# Replacements in a minibinder against methionine–tRNA ligase

The target is methionine–tRNA ligase from the Microgenomates group, possibly a single domain of it.

Target sequence: METINFEDFNKIDLRVGEILTAEKIPQTENLLRLVVDFGKLGKKKVITGIFRWYKPEELVGKQAIFVFNLAPKEIRGELSEAMILTAEQADGSYVIIVPQKKSPPGAKVF

Starting binder: SEKVKKTVDDIFEEVIDMNLTSKGQSFLFAAEKGLTKKEAEEVLKEIKKDERFKDYSVSFFEKPYDDDDPSKVIYVYKVTLK

All structures and binding outcomes here are computed predictions, and none has been measured.

## The first strand and its neighbours

Problem: Binder Leu28 forms a backbone hydrogen bond with target Ala22 and rests against Pro56, Glu57 and Val60. Tell me whether Leu28→Gly affects binding.

Solution: It seems to: predicted binding weakens greatly, and no reliable pose emerges. Glycine keeps the backbone groups but probably leaves a gap and loosens the strand.

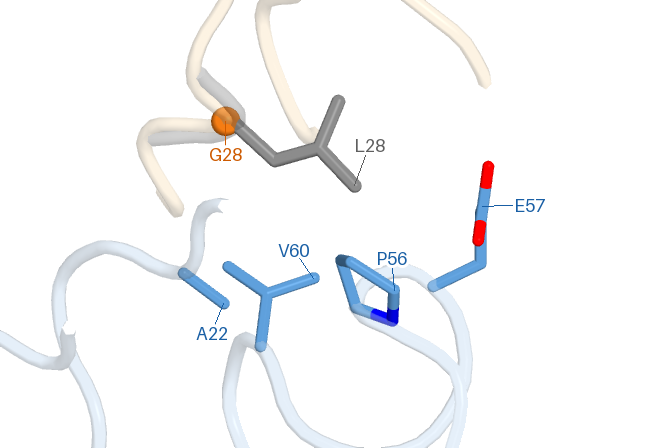
Leu28→Gly overlaid on the starting pose near target Ala22, Pro56, Glu57 and Val60, with the old side chain gray, the new orange and the target blue. Each close-up shows one of several predicted models, with close polar atoms joined by dashes; a bond that most other predictions lack is treated as absent in the text.

Problem: Binder Gln25 hydrogen-bonds to target Glu23 and touches Pro26, while binder Ala30 pairs backbones with target Leu20. Would Gln25→Tyr/Ala30→Ile help or hurt?

Solution: Hurt, badly, in the prediction. The binder cannot be placed with confidence. Isoleucine may crowd the paired backbones, though tyrosine could equally be responsible.

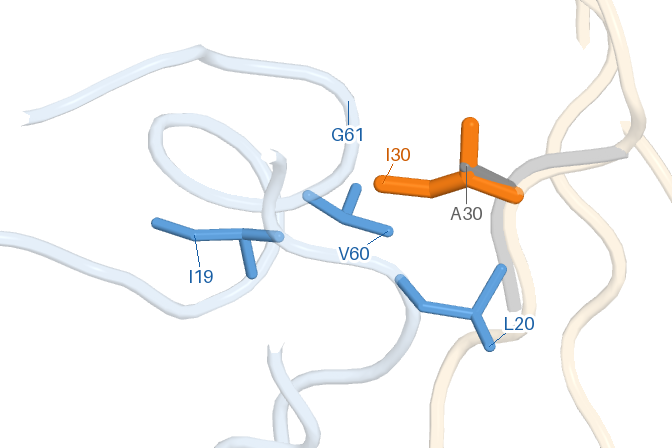
Ala30→Ile overlaid on the starting pose near target Ile19, Leu20 and Val60.

Problem: Binder Asp17 has a backbone hydrogen bond to target Lys45, and binder Phe27 lies on target Thr21 and Glu23. Does Asp17→Ser/Phe27→Tyr improve recognition?

Solution: No, predicted recognition is far worse, with no dependable pose. The added hydroxyl at 27 may be awkward to bury, but its effect cannot be separated from serine's.

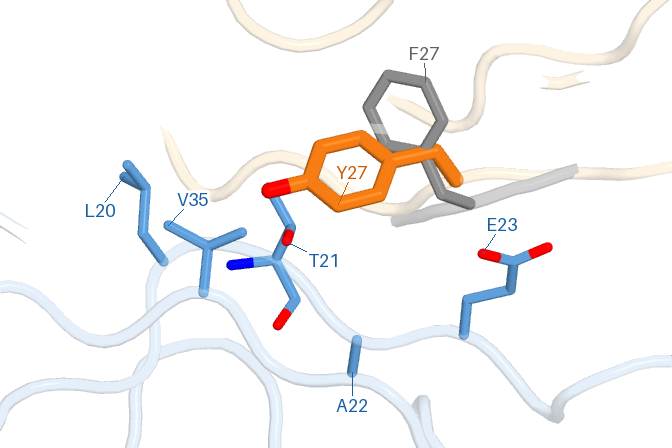
Phe27→Tyr overlaid on the starting pose near target Thr21 and Glu23.

Problem: Next to Asp17 and its link to target Lys45, binder Met18 leans on target Glu23 and Arg33. Tell me whether Asp17→Gln/Met18→Phe affects binding.

Solution: It seems to: modelled binding drops sharply and the placement becomes uncertain. A rigid ring may fit poorly where methionine can bend, although glutamine may contribute.

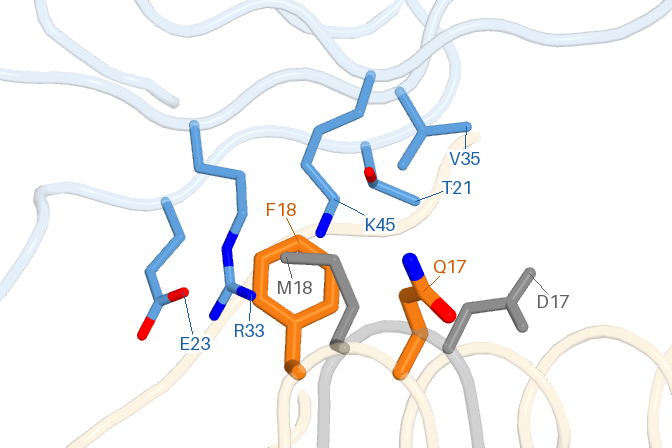
Asp17→Gln/Met18→Phe near target Glu23, Arg33 and Lys45.

Problem: Binder Ala30 bonds to the backbone of target Leu20, and binder Phe61, in the second strand, grazes target Glu57. Would Ala30→Asp/Phe61→Trp help or hurt?

Solution: It is predicted to hurt severely, leaving no credible pose. A charge beside the greasy target Leu20 is a plausible cost, as is tryptophan's bulk.

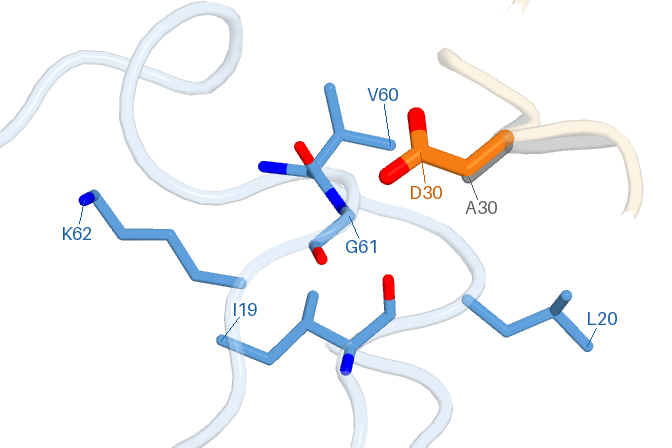
Ala30→Asp overlaid on the starting pose near target Leu20, Val60 and Gly61.

Problem: Return to binder Leu28, nestled against target Pro56, Glu57 and Val60. Does Leu28→Ile improve recognition?

Solution: No, computed recognition worsens greatly, without a settled pose. Isoleucine matches leucine in size and hydrophobicity but branches nearer the backbone. Together with the glycine result, this suggests that the site needs leucine's shape.

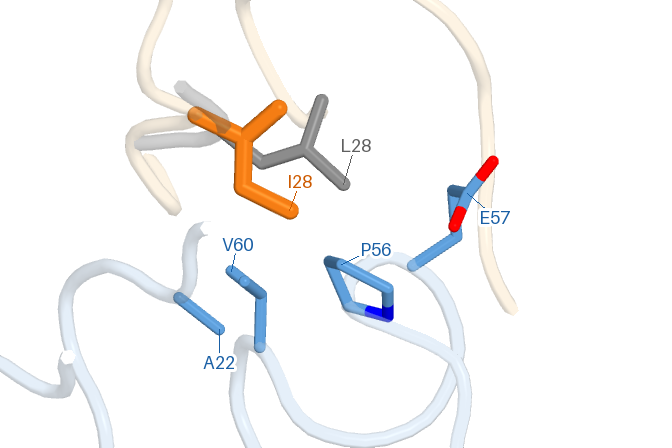
Leu28→Ile near target Ala22, Pro56, Glu57 and Val60.

Problem: Binder Phe29 covers target Leu20 and Thr21, next to the backbone bond from Ala30. Tell me whether Phe29→His/Ala30→Lys affects binding.

Solution: It seems to: predicted binding is much weaker, and no convincing complex forms. Both replacements bring polar groups to a largely nonpolar patch, so either could be the cause.

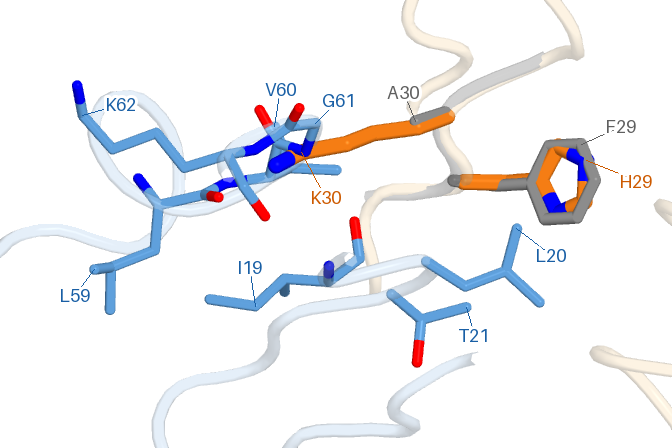
Phe29→His/Ala30→Lys overlaid on the starting pose near target Leu20, Thr21 and Val60.

## The third strand and the loops

Problem: Binder Ala31, in a loop, has no lasting target contact, and Ile74, in the third strand, just brushes target Gly61. Would Ala31→Gly/Ile74→Met help or hurt?

Solution: Help, by the prediction, and this design becomes the current lead. Met74 settles on target Gly61, while Gly31 makes no steady contact. Elsewhere, binder Asp17 gains a salt bridge to target Lys43, Ala30 packs against target Leu20, and Lys33 hydrogen-bonds to the Gly61 backbone. Methionine's reach and glycine's flexibility may both improve the seating.

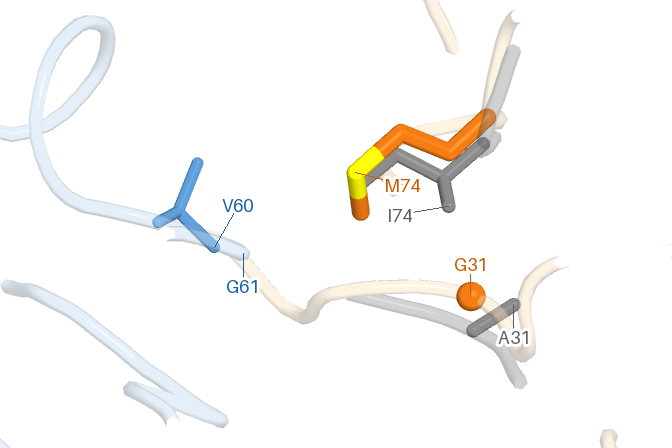
Ala31→Gly/Ile74→Met with target Val60 and Gly61.

Problem: The binder's own Leu20, in the loop after the first helix, only skims target Glu23. Does Leu20→Asp improve recognition?

Solution: Yes, predicted recognition improves, and Asp20 joins Gly31 and Met74 in the current lead. It touches target Pro26, and binder Gln25 gains a hydrogen bond to the backbone of target Lys24. Yet Asp20 sits near the like-charged Glu23, the Asp17 salt bridge disappears, and Met18 leaves Glu23. These contacts do not clearly explain the gain.

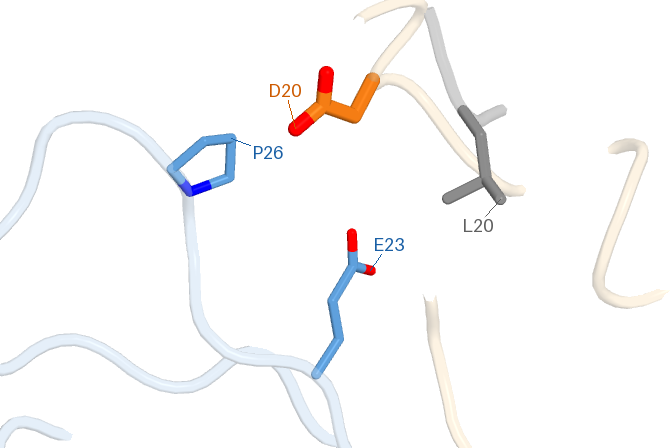
Binder Leu20→Asp near target Glu23 and Pro26.

Problem: Binder Phe29 sits on target Leu20 and Thr21, and Met74 on target Gly61. Tell me whether Phe29→Tyr/Met74→Ala affects binding.

Solution: It seems to: expected binding falls far below the current lead's, with no trustworthy pose. Alanine probably cannot reach Gly61, and tyrosine adds polarity beside target Leu20. Either might matter.

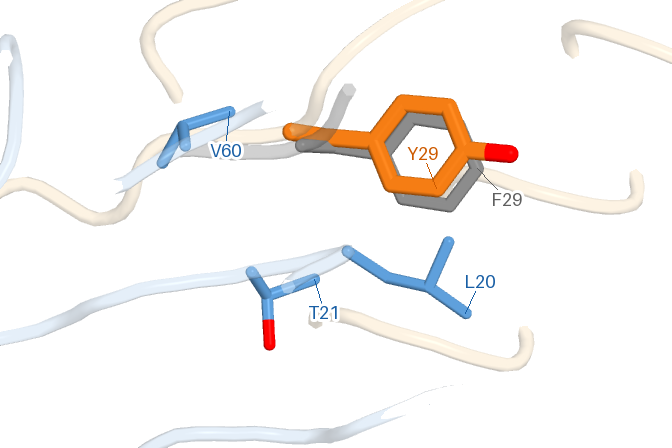
Phe29→Tyr near target Leu20, Thr21 and Val60.

Problem: Binder Ser22, in the same loop as Asp20, makes no steady target contact. Would Ser22→Glu help or hurt?

Solution: Hurt, and heavily, in the model, which finds no firm placement. No lost side-chain contact explains this. Perhaps another negative charge is too much with binder Asp17 and Asp20 already present.

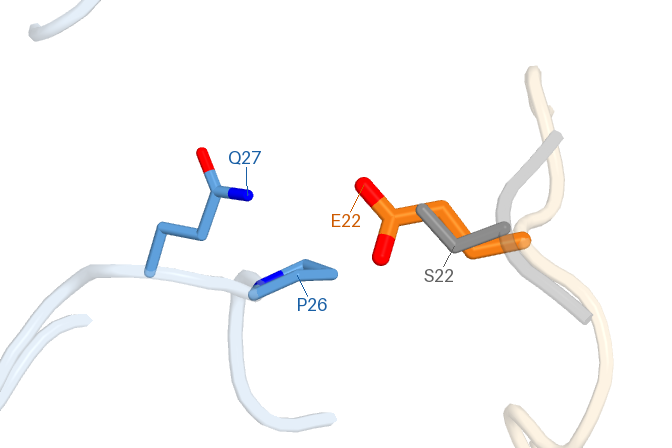
Ser22→Glu near target Pro26 and Gln27.

## Along the paired strands

Problem: Binder Asp20 touches target Pro26 close to Glu23, and binder Phe27 rests on target Thr21 and Glu23. Does Asp20→Ala/Phe27→Lys improve recognition?

Solution: No, predicted recognition is far worse. Lys27 keeps the packing and adds a salt bridge to Glu23, but Ala20 loses touch with the target. The first helix also gives up the salt bridge from Glu13 to target Lys43 and Glu14's contact with target Thr21. One new charge pair apparently cannot repay these losses.

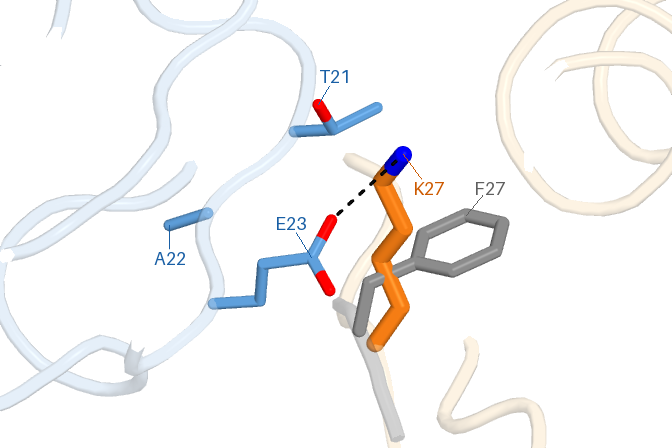
Phe27→Lys near target Thr21, Ala22 and Glu23.

Problem: Binder Phe29 packs against target Leu20 and Thr21, while binder Lys33 pairs with target Glu18 and bonds to the Gly61 backbone. Tell me whether Phe29→Trp/Lys33→Arg affects binding.

Solution: It seems to: computed binding weakens greatly, and the pose is unresolved. Both replacements keep their chemical class but grow, so either may overfill its site.

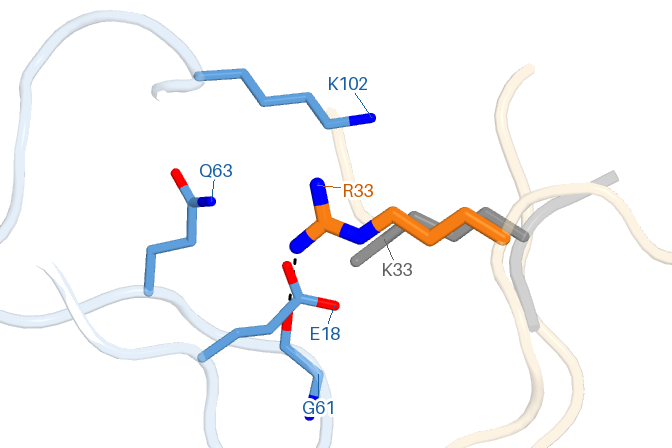
Lys33→Arg near target Glu18, Gly61 and Lys102.

## The helices and nearby positions

Problem: Binder Glu14 touches target Leu20 and Thr21 and forms a salt bridge with Lys43. Binder Lys63 hydrogen-bonds to the backbone of target Glu57, Glu58 and Val60. Would Glu14→Gly/Lys63→Pro help or hurt?

Solution: The prediction says hurt, by a wide margin, with no secure pose. Neither new side chain can make those polar bonds. Glycine may also destabilize the first helix, and proline the second strand.

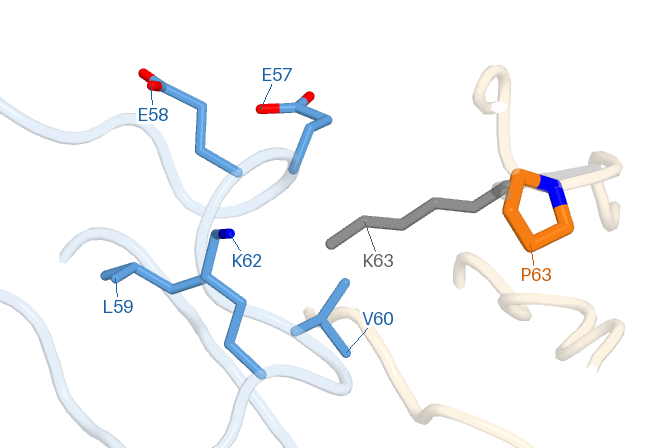
Lys63→Pro overlaid on the current lead's pose near target Glu57, Glu58 and Val60.

Problem: Binder Lys48, in the second helix, has no persistent target contact. Does Lys48→Arg improve recognition?

Solution: No; predicted recognition is essentially unaffected, and the current lead stays. Arg48 also makes no steady contact, so keeping the charge here probably changes little.

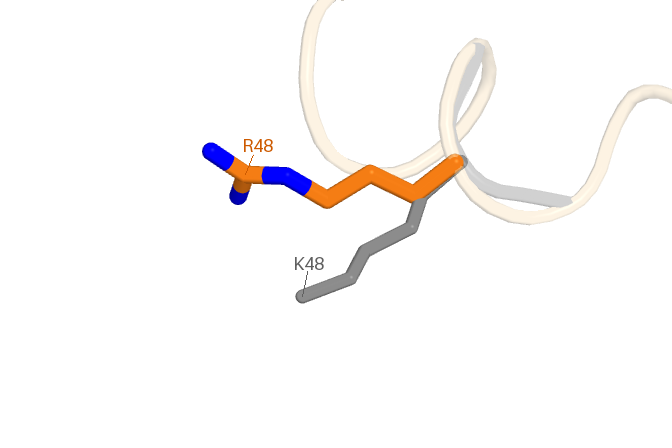
Lys48→Arg, with no target residue close enough to draw.

Problem: Binder Asp20 lies by target Glu23 and Pro26, and Phe29 lies over target Leu20 and Thr21. Tell me whether Asp20→Gln/Phe29→Asn affects binding.

Solution: It seems to: modelled binding is far weaker, with no well-defined pose. Small, polar asparagine is probably a poor substitute for the ring, though losing Asp20 may also count.

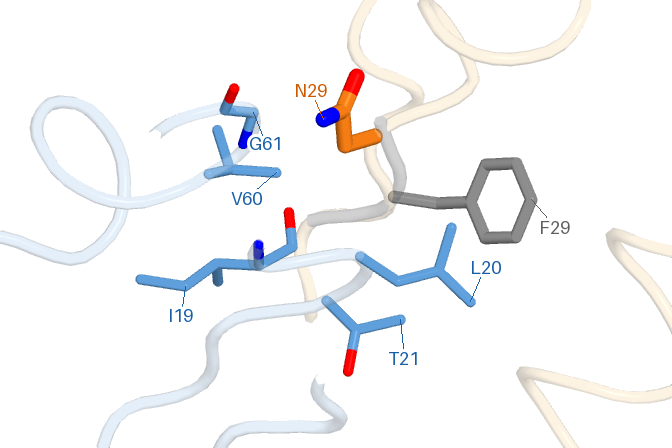
Phe29→Asn overlaid on the current lead's pose near target Leu20, Thr21 and Val60.

Problem: In the current lead, binder Asp17 only grazes target Lys45, and Ser22 has no steady partner. Would Asp17→Asn/Ser22→Glu help or hurt?

Solution: Help, according to the prediction, and both replacements are kept. Asn17 restores the backbone hydrogen bond to target Lys45, and Glu22 rests on target Pro26. Binder Met18 now touches target Thr21, and Asp20 forms a salt bridge with target Arg33. Since Glu22 alone fares much worse, Asn17 makes the difference in this pairing, perhaps by offsetting the added charge. Asn17 alone is untested.

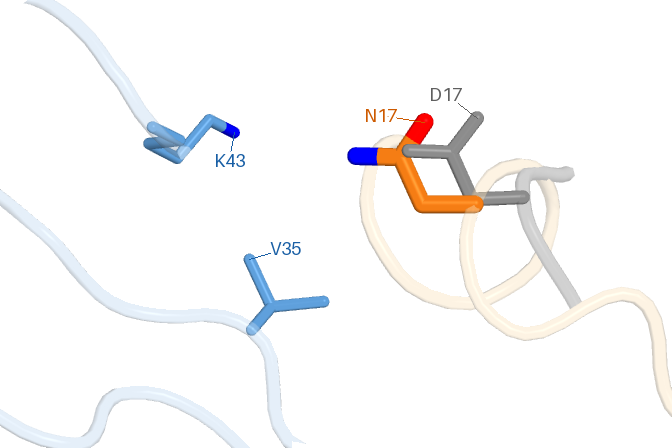
Asp17→Asn near target Val35 and Lys43.

## What the target wants from a binder

The best design carries Asp17→Asn/Leu20→Asp/Ser22→Glu/Ala31→Gly/Ile74→Met. Its interface is modelled with confidence, and its predicted binding is far better than the starting binder's.

Final binder: SEKVKKTVDDIFEEVINMNDTEKGQSFLFAGEKGLTKKEAEEVLKEIKKDERFKDYSVSFFEKPYDDDDPSKVMYVYKVTLK

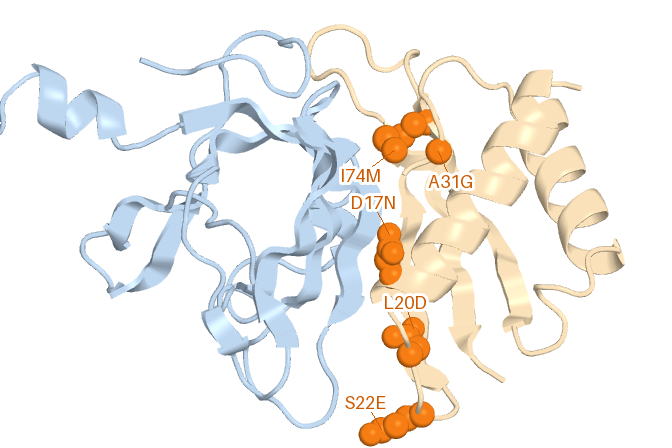
The whole final complex, with the target pale blue, the binder pale orange and the replaced side chains as orange spheres.

The predictions favor a binder strand that pairs through Leu28 and Ala30 with the backbone of target Ala22 and Leu20. Leucine specifically suits binder position 28, against target Pro56, Glu57 and Val60. Phenylalanines at 27 and 29 and a small residue at 30 also appear preferred, although those positions change only in paired replacements. Binder Met18, Met74 and Val76 extend the packing.

Around this core, the favored design matches charges: binder Glu13 and Glu14 with target Lys43, binder Asp20 with target Arg33, and binder Lys33 with target Glu18. Binder Lys63 and Asn17 add hydrogen bonds involving backbone groups.

The predictions argue against shrinking or reshaping Leu28, against extra bulk or polarity along that strand, and against Glu22 while the binder still has Asp17.